Sequence variation in a helical minibinder against an ABM domain-containing protein

A loop methionine, its flexible nonpolar side chain lying between a helix and the strands of a sheet, marked the modelled binding site on the target, a bacterial ABM domain-containing protein. The binder was a 70-residue design with two helices. All structures and outcomes described here were computed from models of the interface, and none was measured.

Target sequence: MTIRVLMVRKMPRLFGGMEADLLPQLVPLLEDARELAFRQPGYISGETMRNVADPYEYLVISTWKSIEDWERWFAKPERKEIEGKIDSVLGVPTEYRVYSYD

Starting binder sequence: DWYERRERRLERKMRRAERDLAESRRLKRRAARMIRRGDDPREIMRTLEEAGRLAREGFRLMVFVLFQAM

Co-folded model of the target and the binder:
Amino acid sequence: MTIRVLMVRKMPRLFGGMEADLLPQLVPLLEDARELAFRQPGYISGETMRNVADPYEYLVISTWKSIEDWERWFAKPERKEIEGKIDSVLGVPTEYRVYSYD
Amino acid sequence: DWYERRERRLERKMRRAERDLAESRRLKRRAARMIRRGDDPREIMRTLEEAGRLAREGFRLMVFVLFQAM
């Protein structure tokens, strides 16, 4: 049974747009996380939306074939390591909510 | 096909982000030269504000593109 996983990420807002200085560190981490997630058994798709009231908040929606597939992915040490580095760069932990159609 | 058009759209957004970030860096270098020359502080501030605006726009667009598969 397919599920949706909602990930809320908040980007830092720094003086003079200095958050852009995080990009050399952040870009390779985000690319690695994307490539790893894309290859996981049960991954279907993902999309991102921006909060219209807060342009530094992003909602990432991923679709999985089953909750078991996502839970297996979520528990992987490789995911935890990459996401931990991303959260450290952003300074704010990612919030997760998992939804089912039924 | 829809997936190919989506990938091209994301690729264009990435290129735009890269251009905004590059222009921001150029303006920061220009502001540094203006400071060394003793140019009008109001013009220096305007240049730095524009550089910051472009950096923010480029940052937000780039992270949006990179978050698509997470």
């Amino acid at each position: 049974m397919t599920i949706r996983v909602l990930m809320v990420r908040k980007m830092p807002r720094l003086f003079g747009g200095m958050e852009a200085d995080l990009l050399p560190q952040l870009v390779p981490l985000l690319e690695d996380a994307r490539e790893l997630a894309f290859r996981q058994p049960g991954y279907i798709s993902g999309e991102t939306m921006r909060n219209v009231a807060d342009p530094y908040e992003y909602l990432v929606i991923s679709t999985w074939k089953s909750i078991e597939d996502w839970e297996r992915w979520f528990a992987k040490p490789e995911r935890k390591e990459i996401e931990g580095k991303i959260d450290s760069v952003l300074g704010v932990p990612t919030e997760y909510r998992v939804y089912s159609y039924d | 096909d829809w997936y190919e058009r989506r990938e091209r759209r994301l690729e264009r957004k990435m290129r735009r982000a890269e251009r905004d970030l590059a222009e921001s860096r150029r303006l920061k270098r220009r502001a540094a030269r203006m400071i060394r020359r003793g140019d009008d502080p109001r013009e220096i501030m305007r240049t730095l504000e524009e550089a910051g605006r472009l950096a923010r726009e480029g940052f937000r667009l780039m992270v949006f593109v990179l978050f698509q598969a997470m």

In the starting model, F59, V63 and F67 of the binder's second helix gathered around that methionine, target M11. Each mutant was compared with the parent sequence, meaning the best design up to that point, and a mutation was carried forward only where stated.

(1) Swapping in E7Q was predicted to leave the design an about equally good binder. The glutamate, in the first helix, only grazed target R34, and the glutamine made no lasting contact, so the charge probably contributed little.

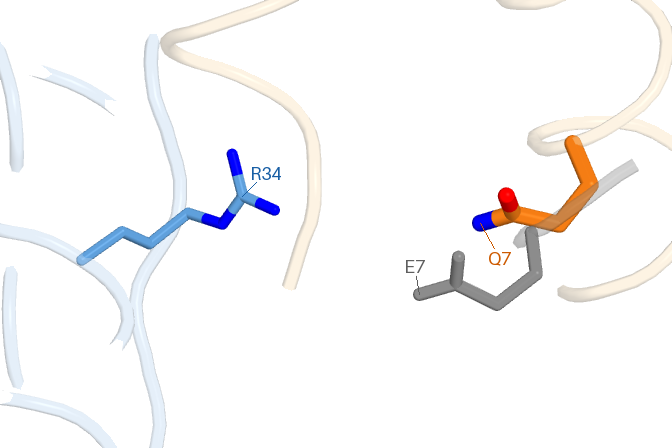
E7Q near target R34, with the old side chain in gray, the new one in orange and target residues in blue. The close-ups each come from a single predicted structure, whose polar contacts are dashed; the text follows the consensus of the predictions, so the two can differ.

(2) Due to F67M, the modelled interaction was reinforced. Near the end of the second helix, methionine kept the phenylalanine's contacts with target R9, M11, L30, T48 and Y58 and its backbone hydrogen bond to T48. Contact with target V60 was lost, as was the hydrogen bond from binder A69 to target Y43. These losses did not explain the gain, although a flexible chain may have fitted more comfortably than a rigid ring. This mutant became the parent sequence.

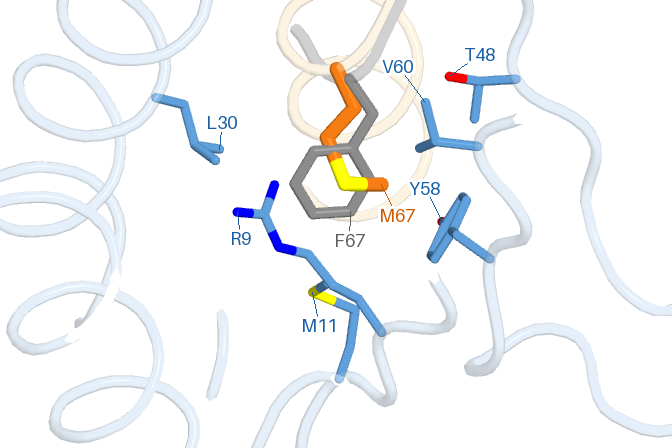
F67M among target R9, M11, L30, T48, Y58 and V60.

(3) Relative to the parent sequence, A55L greatly weakened the predicted association. The alanine, in the second helix, had rested against target G17, whereas the mutant could not be placed reliably. So close an approach to the target's loop probably left no room for leucine.

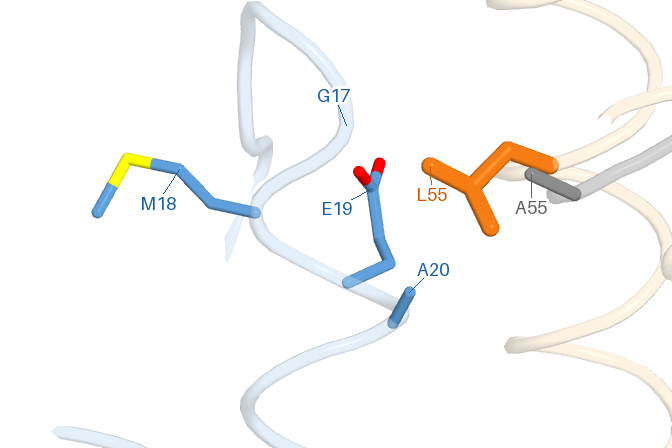
A55L beside target G17, M18, E19 and A20.

(4) Introducing A69N made the design a stronger predicted binder. In the binder's C-terminal tail, alanine had only brushed target R34, Y43 and G46. With asparagine, the backbone hydrogen bond to Y43 returned and binder M70 regained contact with target A33, suggesting a better-seated tail. The mutation was carried forward alongside F67M.

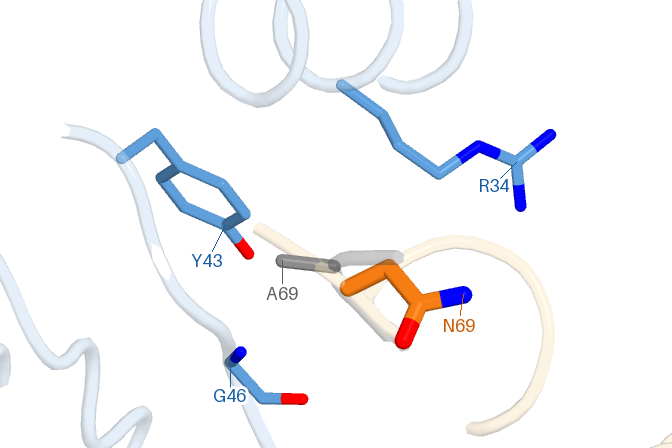
A69N with target R34, Y43 and G46.

(5) Due to F59H, the computed interaction was severely undermined. The phenylalanine had reached from the second helix to target M11, E19, A20, L23, L26 and Y56, and no dependable binding arrangement emerged with histidine. A smaller, more polar ring was presumably a poor match for this largely nonpolar pocket.

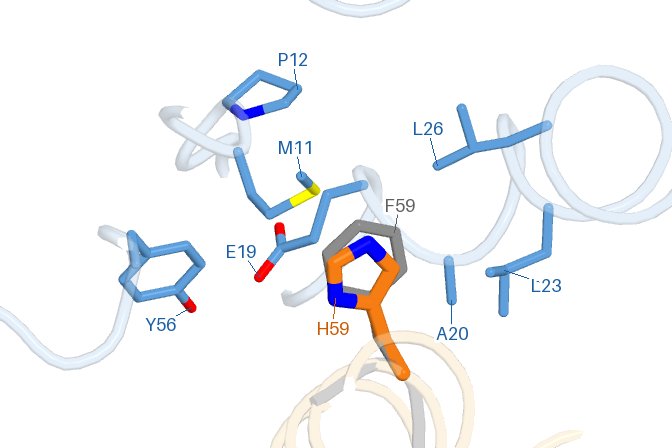
F59H among target M11, E19, A20, L23, L26 and Y56.

(6) Compared with the parent sequence, F59Y sharply weakened the modelled association. Tyrosine still met target M11, E19, A20 and L23 but lost L26 and Y56. Elsewhere, binder M70 left target A33, and gains by binder F64 and M67 on target M49 and R9 did not compensate. The added hydroxyl may have kept the ring from settling fully, since burying an unpaired polar group is costly.

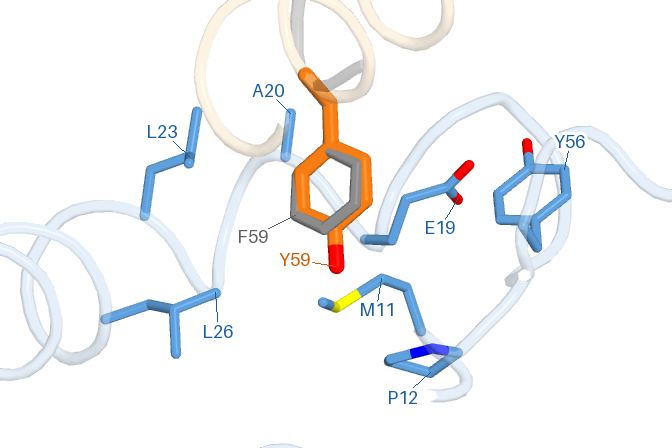
F59Y among target M11, E19, A20, L23, L26 and Y56.

(7) Swapping in V63W was predicted to yield a far weaker binder. Valine had sat in the middle of the binding helix against target M11 and Y58, and the tryptophan mutant had no trustworthy placement. The bulky indole probably prevented the helix from lying close to the target.

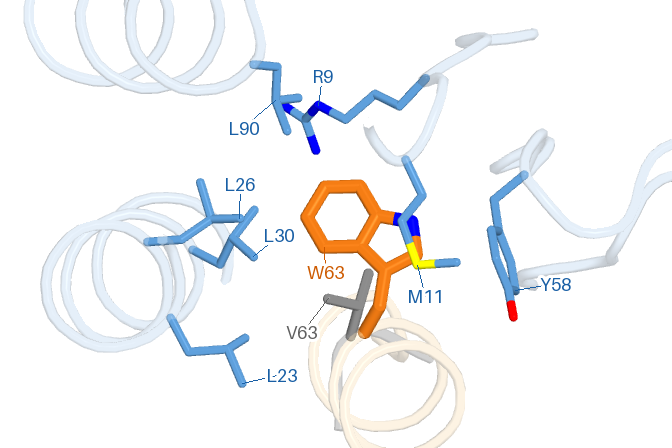
V63W with target M11, L23, L26, L30 and Y58.

(8) Owing to M70A, the predicted interaction was undermined. The terminal methionine had lain along target L30, A33 and R34, of which alanine reached only R34. Although binder R56 and M67 picked up contacts with target Y56 and R9, the long side chain appeared to be a useful anchor for the tail.

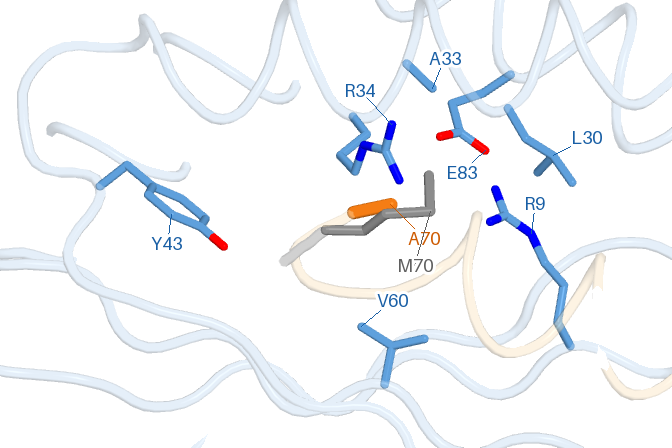
M70A near target L30, A33 and R34.

(9) Relative to the parent sequence, G52T did not appreciably alter the computed association. The glycine, in the second helix, had scarcely reached target G16 and G17, while threonine settled against G16. This extra contact at the rim brought no clear benefit, and glycine was retained.

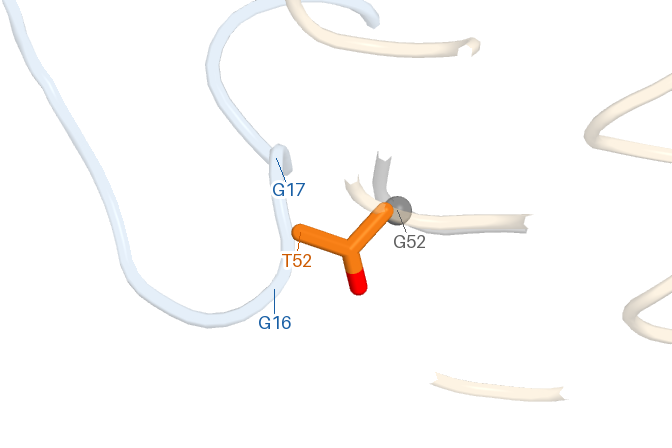
G52T beside target G16 and G17.

(10) Substituting L66G left a weaker binder in the prediction. Leucine had covered target V27, L30 and E31 from the second helix, whereas glycine offered only a backbone hydrogen bond to target R34. In the tail, binder N69 lost its bond to target Y43, and binder M70 lost target L30 and A33. Both the missing nonpolar surface and glycine's tendency to loosen helices may have contributed.

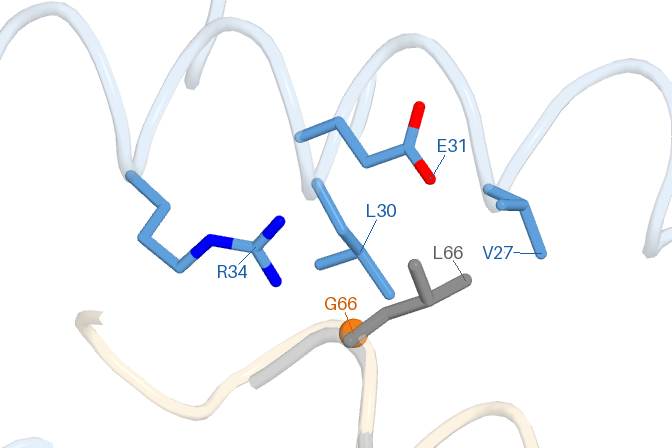
L66G with target V27, L30, E31 and R34.

(11) Due to L21H, the modelled interaction was undermined. Both side chains reached from the first helix to target L23, so the contacts alone did not account for the difference. The more polar histidine may simply have been a poorer partner for a leucine.

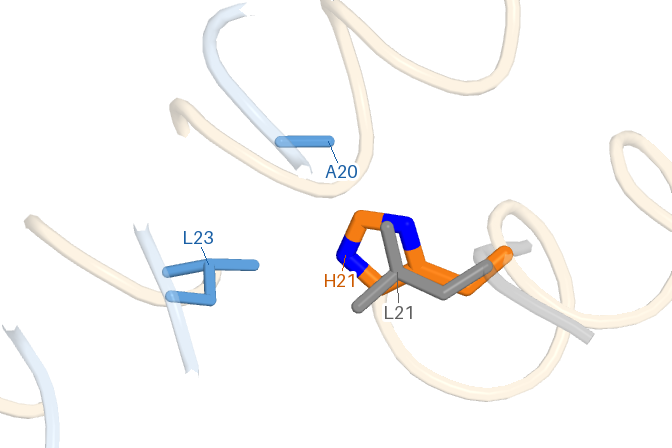
L21H near target A20 and L23.

(12) Against the parent sequence, R60K left the predicted association essentially unaltered. At this second-helix position, lysine preserved the packing against target Y56 and the backbone hydrogen bond to target Y58. It also touched target P55 and avoided the arginine's close approach to the like-charged target R50, but exchanging one cation for another gave no net advantage.

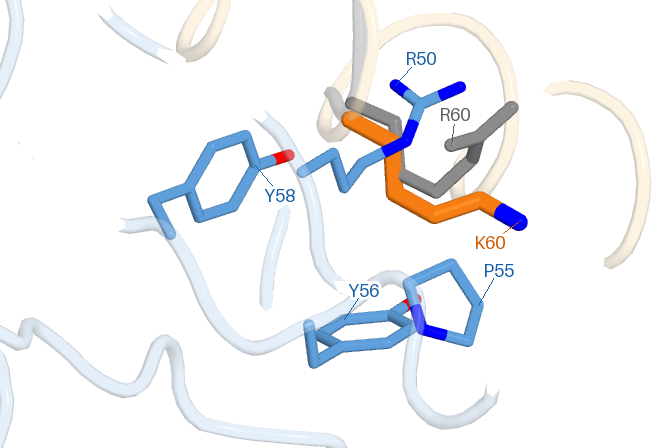
R60K with target R50, P55, Y56 and Y58.

(13) Swapping in V63Y produced a much weaker predicted binder. The valine's fit against target M11 and Y58 gave way to a complex that could not be modelled with confidence. Together with the tryptophan result, this suggested a space too tight for large aromatic side chains.

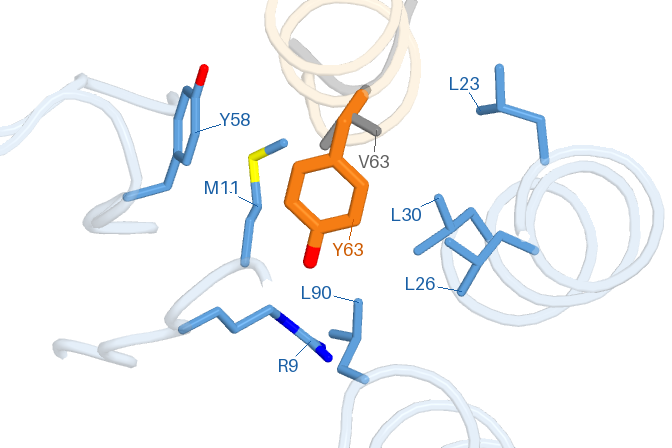
V63Y with target M11, L23, L26, L30 and Y58.

(14) As a result of M62W, the computed interaction was badly undermined. Methionine in the second helix had touched target L23; tryptophan kept that contact and added target V27, while binder M67 gained target R9. The contacts therefore did not explain the decline, though accommodating the large rigid ring may have strained the interface.

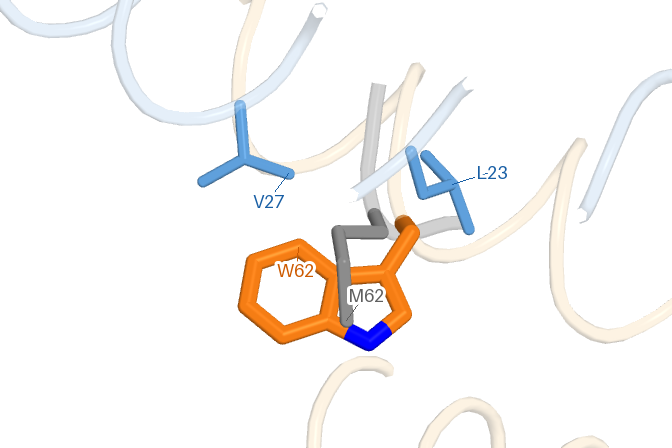
M62W beside target L23 and V27.

(15) Relative to the parent sequence, R60L strengthened the predicted association. Leucine retained the contact with target Y56 and the backbone hydrogen bond to Y58, added packing against target M11, and removed a positive charge near target R50. Binder R56 gained packing with target E19 and Y56, and binder F59 with target P12, although binder L66 and M67 lost target E31 and Y58, respectively. Since lysine had not helped, the benefit plausibly came from an uncharged, nonpolar side chain. This mutant became the parent sequence.

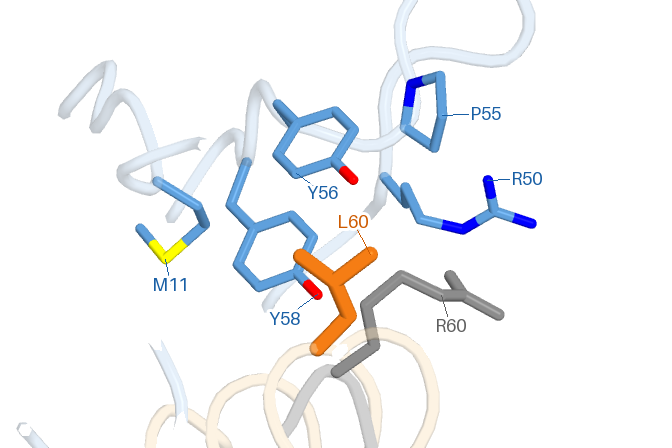
R60L among target M11, R50, P55, Y56 and Y58.

(16) Introducing M67N was expected to leave the design a weaker binder. Asparagine kept the backbone hydrogen bond to target T48 and formed a hydrogen bond to target R9, but gave up the methionine's packing against target R9, M11, L30, T48 and V60. Contacts also shifted along the helix, with binder L60 losing target M11. A polar bond apparently could not replace nonpolar filling of this pocket.

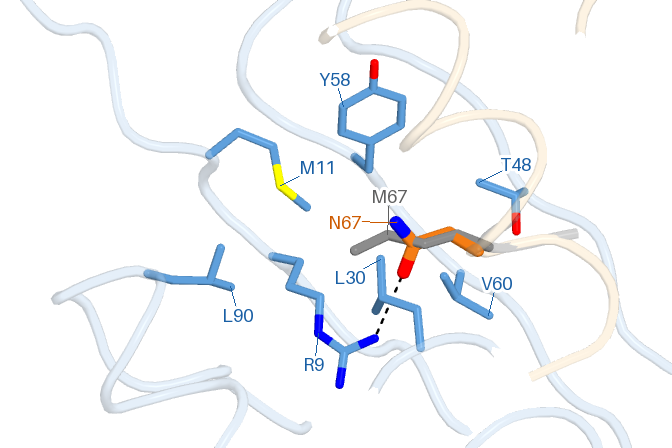
M67N among target R9, M11, L30, T48 and V60.

(17) Due to F64H, the modelled interaction was greatly undermined. Phenylalanine had extended from the second helix across target strand residues T48, M49 and Y58, whereas histidine met only Y58. Among other rearrangements, binder F59 and L60 lost target P12 and M11. The sheet surface seemed to favor a broader, more hydrophobic ring.

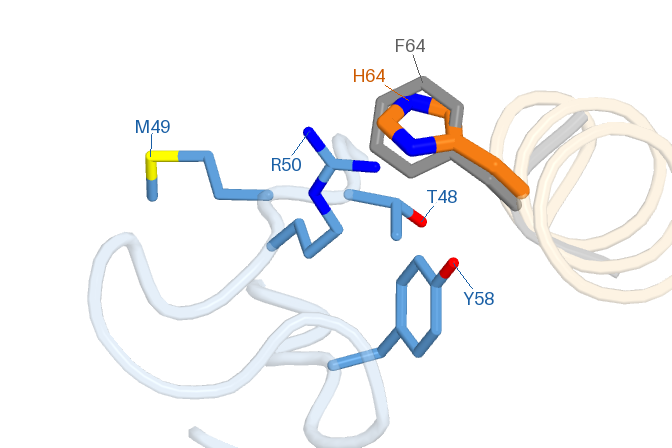
F64H with target T48, M49, R50 and Y58.

(18) Compared with the parent sequence, R56K did not noticeably alter the predicted association. From the second helix, lysine maintained the salt bridge to target E19, the hydrogen bond to the backbone of target L14 and the contact with G17. The arginine's packing against E19 and its interactions with target Y56 disappeared, as did its proximity to the like-charged target R13. Either cation seemed able to serve this loop, and arginine was kept.

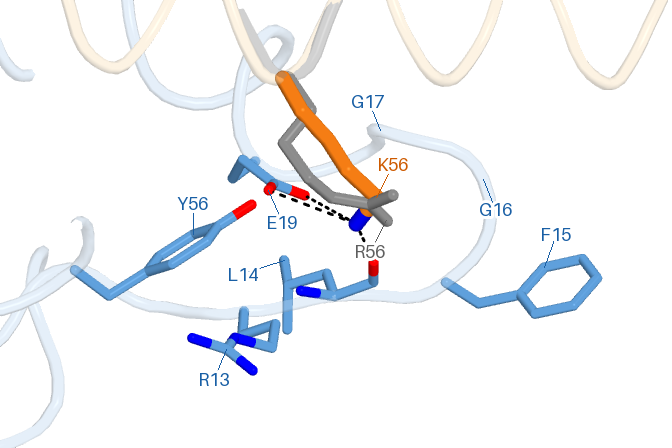
R56K near target R13, L14, G17, E19 and Y56.

(19) Swapping in F59R left a far weaker predicted binder. Phenylalanine had nestled among target P12, E19, A20, L23 and L26, and the arginine mutant found no reliable position on the target. As with histidine and tyrosine, added polarity appeared poorly tolerated here, even with the acidic E19 nearby.

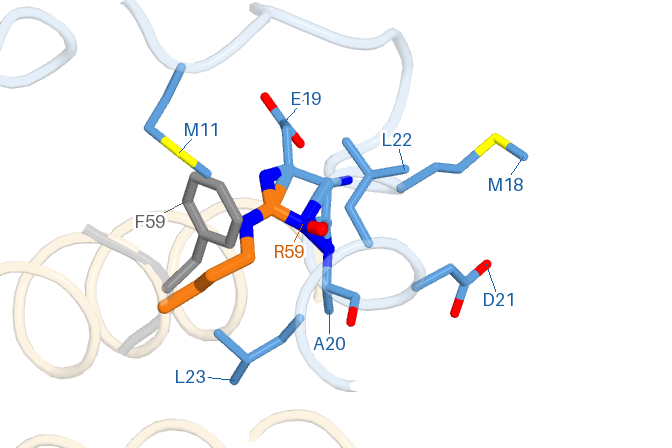
F59R with target M11, E19, A20 and L23.

The best design overall combined F67M, A69N and R60L. It was predicted to bind far better than the starting sequence, and its interface was modelled with confidence.

Final binder sequence: DWYERRERRLERKMRRAERDLAESRRLKRRAARMIRRGDDPREIMRTLEEAGRLAREGFLLMVFVLMQNM

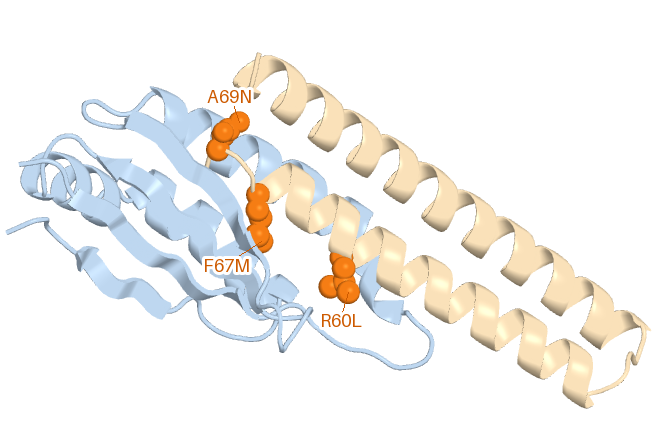
The final complex, with the target in pale blue, the binder in pale orange and the side chains changed by R60L, F67M and A69N as orange spheres.

Taken together, the predictions favored a closely fitted nonpolar face on the binder's second helix. That face was carried by phenylalanine at 59 against target L23 and L26, compact valine at 63 against target M11 and Y58, and phenylalanine at 64 on the sheet. Leucine at 60 and methionine at 67 were the preferred further partners for target M11, while binder L21, M62, L66 and M70 covered the target's helical surface. Polar residues suited the ends of the interface, with arginine or lysine at 56 facing target E19 and asparagine at 69 beside target Y43 and G46.

The models disfavored bulkier side chains at binder positions 55, 62 and 63, more polar ones at 21, 59, 64 and 67, and truncation at 66 and 70. Positions 7 and 52 tolerated the mutations tried. For this target, matching the size and polarity of each side chain to its surroundings appeared to matter more to predicted binding than adding contacts.